User: The target is a lipocalin/fatty-acid binding family protein from Streptomyces.

Target sequence: MSERLFMIAGKYDLLSDPSDKFYDEFLQAAGVSEAHREAWNMIRPSMEIIRSEGDQWLIKTTSELSNEETLFTSGVETPTQFFGADTDSVFTVEGSTKIVHKFTAGGKESQIVYEFAPDGMTSTHASQGKAAVRKYKRVA

Starting nanobody, numbered sequentially along the chain: EVKLVESGGGLVQPGGSLRLSCAASGSTSNIIIDGWYRQTPGKQRDLVADIFFSGTTDYGDSVKGRFTISRDNTKNTVYLQMNSLKPEDTAVYYCYGFRIFSPDYWGQGTQVTVSS

Predicted structure:
């Protein structure tokens, strides 16, 4: 196991403003309803990323309004949920410090790029020409 | 398993009132009961009233001033007070709720009929 893979695994708490205007615009562009956005924009989720056996990874997202786990293998289609919509997702682990999550919901293509560092993680969200950045602090 | 359970529907004369309620049965953690939609045969479900997580409310144009949505957070129950009912309010009323990153929840529906 390389030192770069240790940088991905960890626990991360949201630092960014959950009600950030650009993040809300990304969610709207990605097809998320007003009710879901209004609720989610008040929530600070935590993420836990765990290296499982082989090439498998587990992402846990926990908050007052969510308790979701996603098990994925890099490059392999995985069923996920995106704010009430069923989606097929592809998570690709790149450079041992980056995960690219591509998915389509309601005919709208979206992408989240996660970049990991010793002190935290940055996620860049893009859909339909809208983009937003969220920052997380590493807490374990 | 979580289910949304509506109550309070029925038959009422024009100008009358009804109060609908919606509660979650089973585990209620992490569920937001968002509000009410209605549907007549052959049409899409239309928004009647939403009550957002913050407590902010929104209403369909045809019901503003006549209907009031409210939430009792201690019971995780959402109410719809329907006053000054009209024949065009006749529909099946559905409670709607959700958890983030899960499929949305719809109740089974309760019939409201307004006729003389």
């Amino acid at each position: 196991m390389s030192e770069r893979l240790f940088m991905i695994a960890g626990k991360y708490d949201l630092l960014s403003d959950p009600s950030d205007k650009f993040y809300d615009e990304f969610l709207q562009a990605a097809g998320v309803s007003e009710a879901h956005r209004e609720a989610w924009n008040m929530i600070r989720p935590s993420m836990e990323i765990i290296r499982s056996e082989g090439d498998q990874w587990l992402i846990k997202t926990t908050s007052e309004l969510s308790n979701e786990e996603t098990l994925f293998t890099s490059g392999v289609e995985t069923p996920t949920q995106f704010f009430g919509a069923d989606t097929d997702s592809v998570f690709t682990v790149e450079g041992s410090t980056k995960i690219v999550h591509k998915f389509t919901a309601g005919g709208k293509e979206s992408q989240i790029v996660y970049e990991f560092a010793p002190d935290g993680m940055t996620s860049t969200h893009a859909s339909q020409g809208k983009a937003a950045v969220r920052k997380y602090k590493r807490v374990a | 398993e979580v289910k949304l359970v509506e109550s309070g529907g029925g038959l009422v004369q024009p100008g009358g009132s009804l109060r609908l309620s919606c509660a979650a049965s089973g585990s209620t953690s992490n569920i937001i009961i968002d509000g009410w939609y209605r549907q007549t045969p052959g049409k899409q479900r239309d928004l009647v009233a939403d009550i957002f997580f913050s407590g902010t409310t929104d209403y369909g144009d045809s019901v503003k001033g006549r209907f009031t949505i409210s939430r009792d957070n201690t019971k995780n129950t959402v109410y719809l007070q329907m006053n000054s009912l009209k024949p065009e309010d006749t529909a099946v009323y559905y409670c709607y709720g959700f958890r983030i990153f899960s499929p949305d929840y719809w109740g089974q529906g309760t019939q409201v009929t307004v006729s003389s």

Model: Every structure and binding outcome here is a model's presumably reasonable guess, computed rather than measured.

User: Would the nanobody's p.Ser54Glu/p.Ile100Trp variant be preferred over the starting baseline?

Model: No, the baseline is predicted to bind far better. Ser54 in CDR2 hydrogen-bonds to target Glu38, while Ile100 in CDR3 nestles against target His36, Trp40, Leu65 and Phe83. The variant has no reliable pose, so any explanation is inference: glutamate may repel Glu38, and tryptophan may overfill that largely hydrophobic patch.

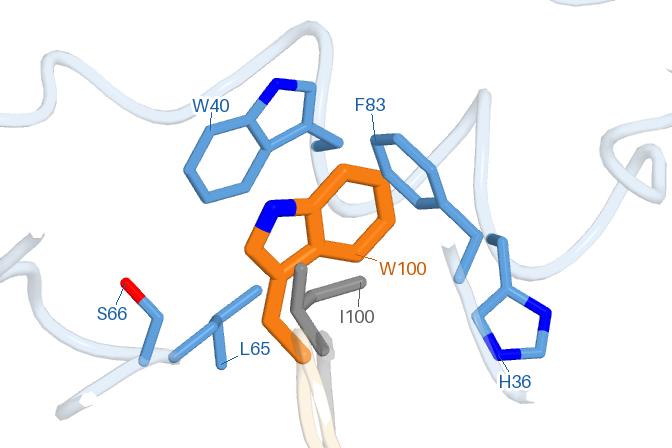
p.Ile100Trp overlaid on the baseline pose, old side chain gray and new orange, with target His36, Trp40, Leu65 and Phe83 in blue. Throughout, dashed lines are the polar contacts of just the one model drawn; some don't hold up in repeat predictions, and the text doesn't count them.

User: Can I order p.Asp34Met/p.Tyr96Asn without losing binding?

Model: No, predicted binding drops sharply. Asp34 in CDR1 only grazes target Ala35, and Tyr96 at the base of CDR3 only grazes target His36. Such faint contacts don't explain why the variant cannot be placed with confidence.

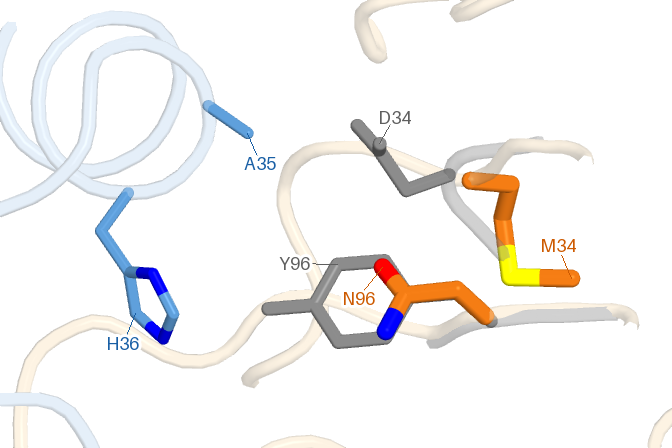
p.Asp34Met/p.Tyr96Asn overlaid on the baseline pose, beside target Ala35 and His36.

User: What is the expected outcome of p.Phe53Asn/p.Asp104Glu?

Model: Likely much impaired, with no dependable pose. Phe53 in CDR2 lies against target Ala39, Met42 and Leu65, a greasy surface that small, polar asparagine would cover poorly. Asp104 in CDR3 hydrogen-bonds to target His36, and the longer glutamate might overshoot.

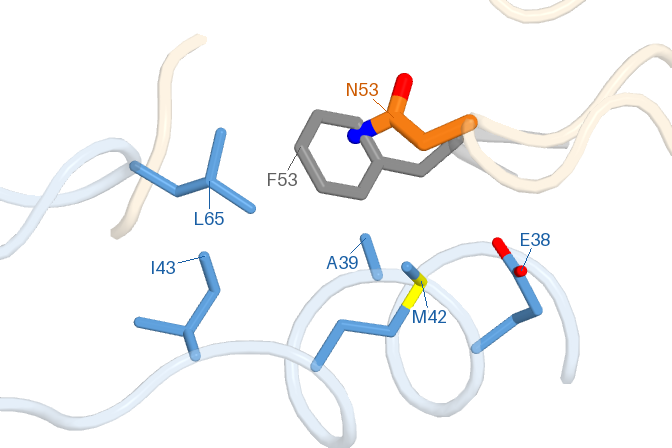
p.Phe53Asn overlaid on the baseline pose, near target Ala39, Met42 and Leu65.

User: Would p.Phe53Arg/p.Ser54His compromise the hold on the target?

Model: Yes, severely in the prediction, which leaves the binding mode unresolved. Both CDR2 residues originally hydrogen-bond to target Glu38. Arginine might seem suited to that acid, but it puts charge where the phenyl ring meets hydrophobic side chains, and histidine may not reproduce serine's short bond.

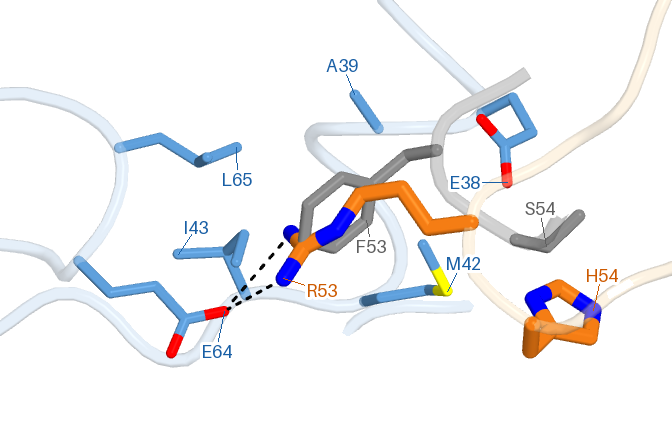
p.Phe53Arg/p.Ser54His with target Glu38, Ala39, Met42 and Leu65.

User: Would p.Ser54Thr/p.Asp104Asn outcompete the baseline?

Model: No, it is predicted to lose by a wide margin, and its placement is uncertain. Threonine keeps the hydroxyl used at target Glu38 but adds a methyl; asparagine keeps the shape used at target His36 but drops the charge. Either could upset a hydrogen bond.

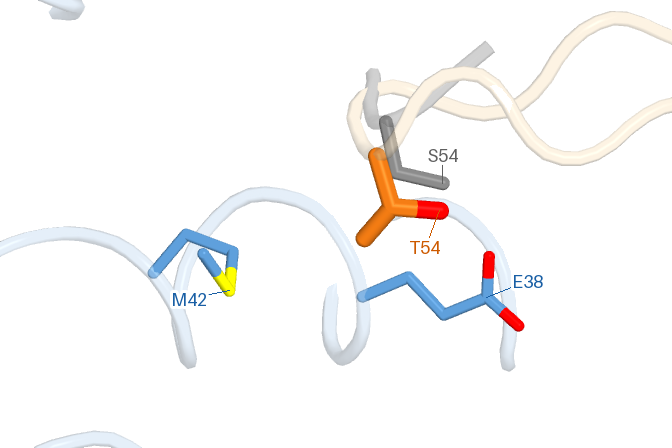
p.Ser54Thr beside target Glu38 and Met42.

User: Would p.Asp34Tyr/p.Phe101Tyr be preferred over the baseline?

Model: No, the model strongly favors the baseline and finds no convincing pose for the variant. Phe101 in CDR3 rests among target Trp40, Ser66, Glu68 and Phe83, where an added hydroxyl could be costly to bury. Tyrosine at 34 also adds considerable bulk near target Ala35.

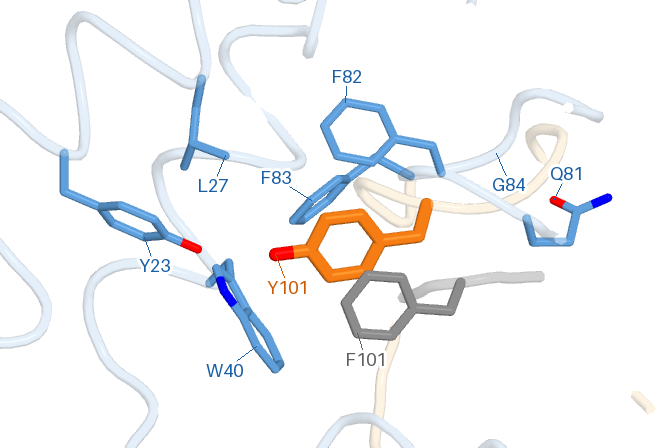
p.Phe101Tyr overlaid on the baseline pose, near target Trp40, Gln81 and Phe83.

User: Is p.Asn30Asp/p.Phe98Val safe to order?

Model: No, expect a steep drop in binding; the pose is unreliable. Asn30 in CDR1 hydrogen-bonds to the backbone of target Glu64, and aspartate would swap a donor for negative charge near that acid. Phe98 in CDR3 covers Ala35, His36 and Ala39 on the target helix, probably more than valine can span.

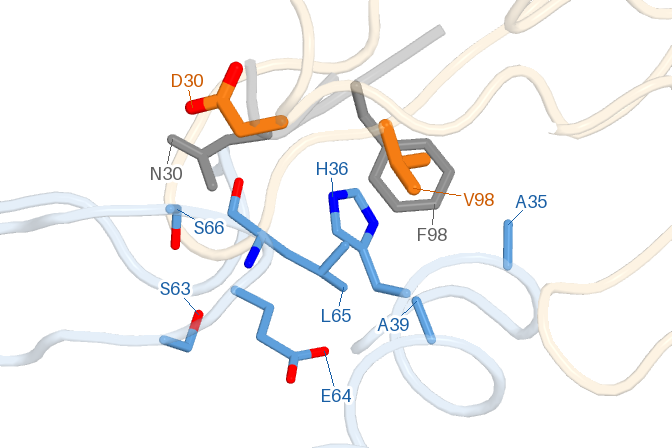
p.Asn30Asp/p.Phe98Val with target Ala35, His36, Ala39 and Glu64.

User: How should p.Phe52Trp/p.Phe101Tyr compare with the baseline?

Model: Predicted binding is far poorer, without a trustworthy pose. Phe52 in CDR2 leans on target Glu34, Ala35 and Glu38, where tryptophan may be too large. Tyr101 now appears in two poor variants, which makes it suspect, although it is never tested alone.

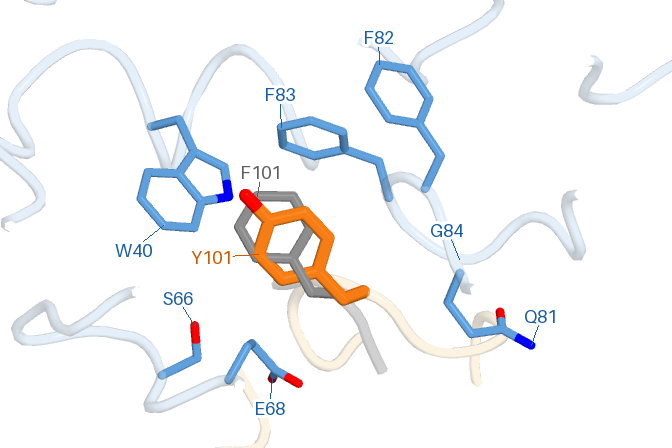
p.Phe101Tyr among target Trp40, Ser66, Glu68 and Phe83.

User: Would p.Asn30Ser/p.Phe52Val loosen the hold?

Model: Yes, it is predicted to loosen, and the new contacts cannot be trusted. Both side chains shrink. Serine may fall short of the target's Glu64 backbone and Leu65, while valine may not reach along the helix at target Glu34 and Glu38.

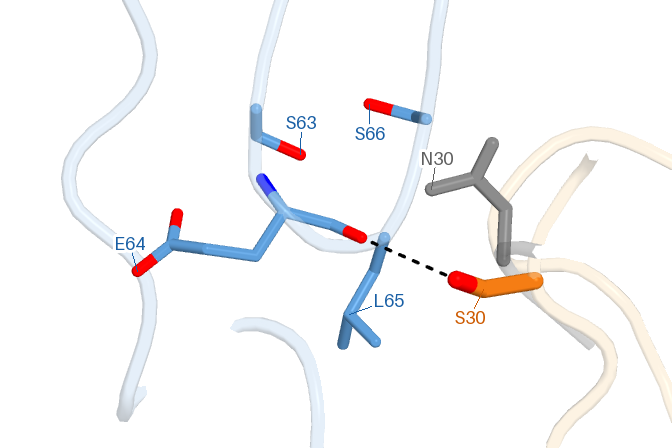
p.Asn30Ser near target Ser63, Glu64 and Leu65.

User: Would p.Phe52Met/p.Ser54Lys beat the baseline for the target?

Model: No, the model has it losing. Met52 keeps target Glu34 and Glu38 but leaves Ala35. Lys54 touches target Met42 and retains the backbone bond to Glu38, but loses serine's side-chain bond and gains no salt bridge. CDR3 also gives up its hydrogen bonds to target Leu65 and His36 and its contact with Gln81, suggesting that CDR2 changes can unsettle another loop.

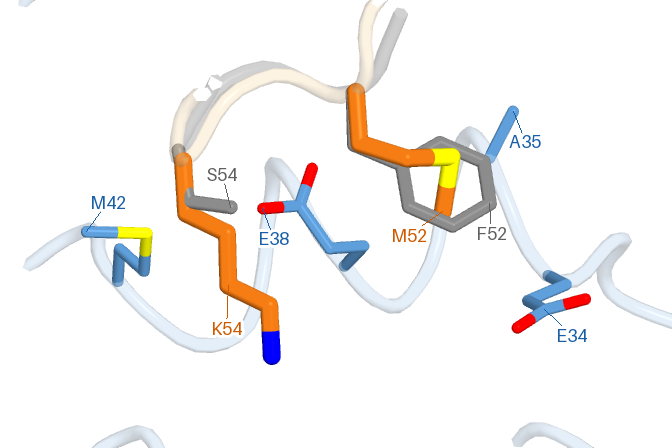
p.Phe52Met/p.Ser54Lys with target Glu34, Ala35, Glu38 and Met42.

User: Would p.Ser54Thr/p.Arg99Lys be the preferred binder?

Model: No, the baseline is expected to bind better, and the variant's pose is in doubt. Arg99 in CDR3 only brushes target His36 and Leu65, and lysine preserves its charge. Threonine again replaces the serine that bonds to target Glu38, making it the likelier, though unproven, cause.

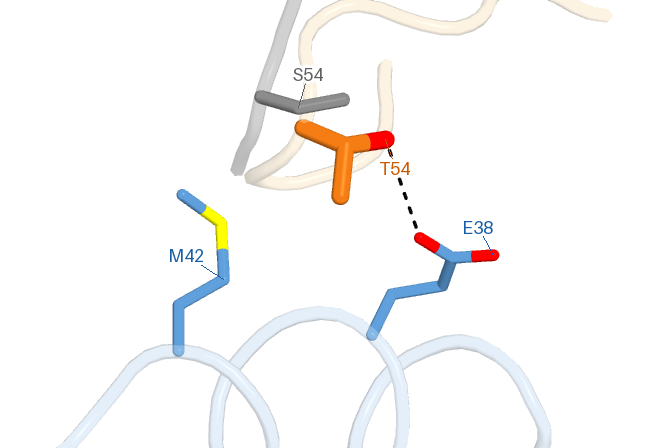
p.Ser54Thr next to target Glu38 and Met42.

User: Can I order p.Phe53Leu/p.Phe98Tyr and keep binding?

Model: No, the predicted loss is large, with no settled pose. Leucine stays hydrophobic but lacks the flat ring that covers target Ala39, Met42 and Leu65. Tyrosine keeps the ring at 98 but adds a hydroxyl that may fit poorly by target Ala35, His36 and Ala39.

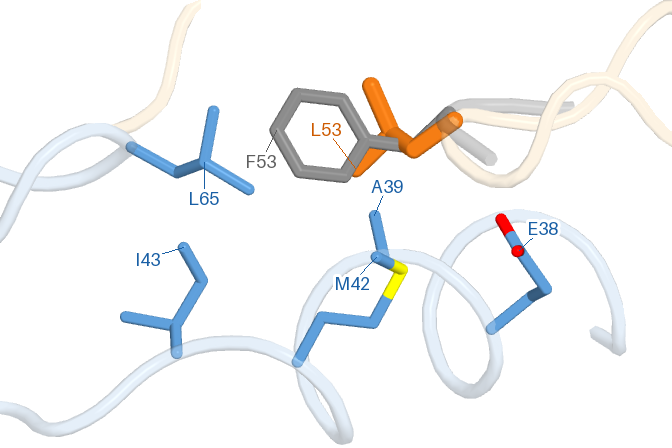
p.Phe53Leu overlaid on the baseline pose, near target Ala39, Met42 and Leu65.

User: What outcome is expected for p.Ile32Leu/p.Phe52Tyr?

Model: Likely improved binding, so this becomes the baseline. Leu32 in CDR1 keeps isoleucine's contact with target Leu65, and Tyr52 stays against target Glu34 and Glu38 while leaving Ala35. Elsewhere, Phe53 reaches target Ile43, Phe101 reaches target Thr61 and Ser102 hydrogen-bonds to target Glu68, although Ile100 loses target His36. The pair may let the loops seat better, but neither substitution can take sole credit.

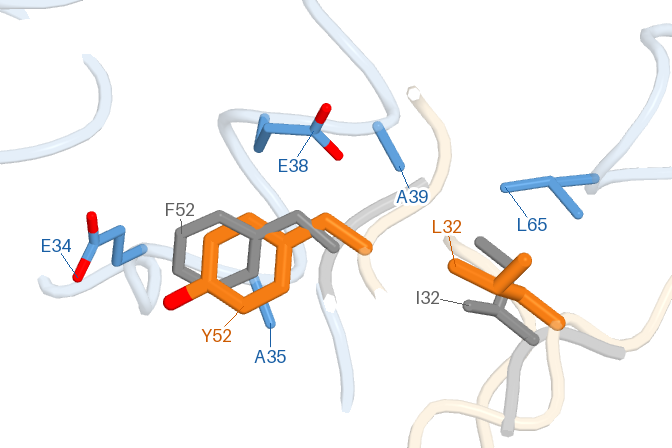
p.Ile32Leu/p.Phe52Tyr with target Glu34, Ala35, Glu38 and Leu65.

User: Would p.Tyr52His/p.Pro103Ser compromise the hold?

Model: Yes, the modelled hold is far weaker and the pose unclear. Histidine offers less nonpolar surface than tyrosine to the stalks of target Glu34 and Glu38. Pro103 touches target Gln81 and probably stiffens CDR3, so serine could cost both contact and loop shape.

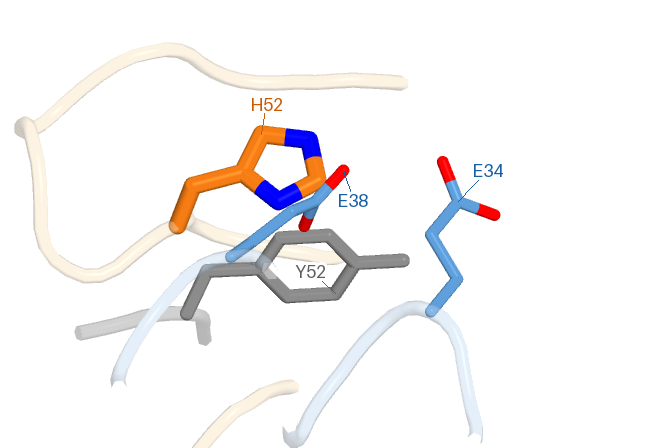
p.Tyr52His beside target Glu34 and Glu38.

User: Would p.Asp58Ser/p.Arg99Lys outcompete the baseline?

Model: Yes, it is predicted to, and both substitutions carry forward. Lys99 forms a salt bridge with target Glu68, which arginine only skimmed, while Ser102 trades its hydrogen bond to that residue for simple contact. Position 58 in CDR2 has no steady target contact either way, though removing an acid may help against this acidic surface. Lys99 evidently can be tolerated, which adds to the suspicion of Thr54.

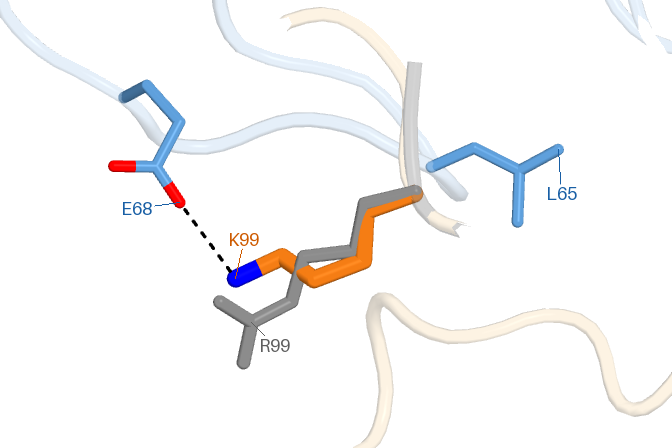
p.Arg99Lys with target Leu65 and Glu68.

User: Would p.Tyr52Met/p.Phe53Tyr be preferred for engaging the target?

Model: Yes, it is computed to bind better and becomes the baseline. Met52 still lies along target Glu34 and Glu38. Tyr53 keeps the backbone bond to Glu38 and the ring's contacts with target Ala39, Met42, Ile43 and Leu65. The gains appear elsewhere, as Asn30 and Lys99 hydrogen-bond to target Asn67, while Ser102 rests less against target Glu68. Met52 working here hints that Lys54 was its earlier problem, although the background differs.

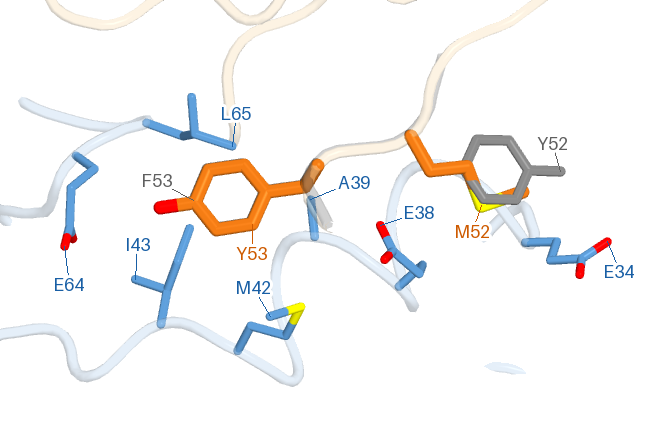
p.Tyr52Met/p.Phe53Tyr with target Glu34, Glu38, Met42, Ile43 and Leu65.

User: Can I order p.Ile33Val/p.Ser102Lys without losing binding?

Model: No, predicted binding falls sharply. Lys102 in CDR3 replaces serine's hydrogen bond to target Glu68 with a salt bridge, Ile100 regains target His36, and Phe101 makes a backbone bond to target Gly84. But Asn30 loses target Asn67 and its bond to the target's Ser63 backbone. Position 33 has no steady target contact before or after, so valine might act by shifting CDR1. A new salt bridge does not guarantee a better design.

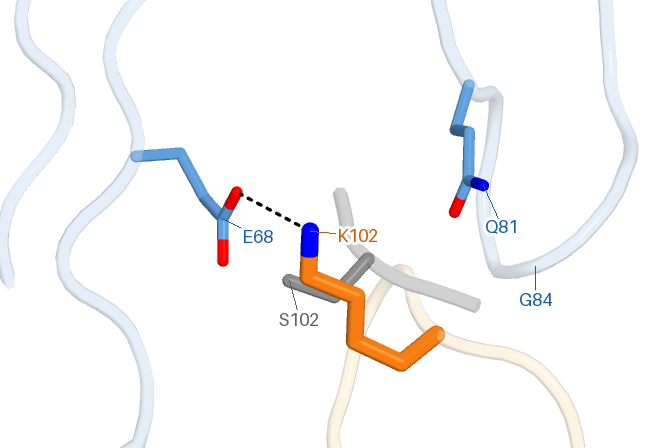
p.Ser102Lys near target Glu68, Gln81 and Gly84.

User: Which design is best overall?

Model: The one carrying p.Ile32Leu/p.Phe52Met/p.Phe53Tyr/p.Asp58Ser/p.Arg99Lys. It is predicted to bind far better than the start, with moderate confidence in its interface.

Final sequence: EVKLVESGGGLVQPGGSLRLSCAASGSTSNILIDGWYRQTPGKQRDLVADIMYSGTTSYGDSVKGRFTISRDNTKNTVYLQMNSLKPEDTAVYYCYGFKIFSPDYWGQGTQVTVSS

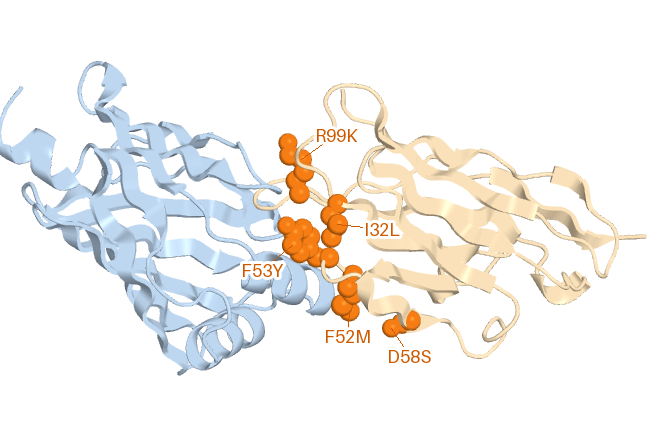
The whole final complex, target pale blue and nanobody pale orange, with side chains that differ from the start as orange spheres.

User: What does this target want from a binder?

Model: The predictions favor a grip on both the target helix from Glu34 to Met42 and the target loop from Glu64 to Glu68. Against the helix, they favor methionine or tyrosine at binder position 52, an aromatic ring at 53, Ser54 bonding to target Glu38, Phe98 over the target's alanines and Asp104 bonding to target His36.

Along the loop, they favor Asn30 for hydrogen bonds, Leu32 against target Leu65, Lys99 near target Asn67 and Glu68, and Ser102 bonding to Glu68. Hydrophobic Ile100 and Phe101 cover target Trp40, with Pro103 against target Gln81.

They disfavor replacing Ser54, losing the ring at 53, putting valine, histidine or tryptophan at 52, enlarging 100 or 101, and disturbing Asn30's bonds. Because every substitution comes paired with another, each preference remains an inference.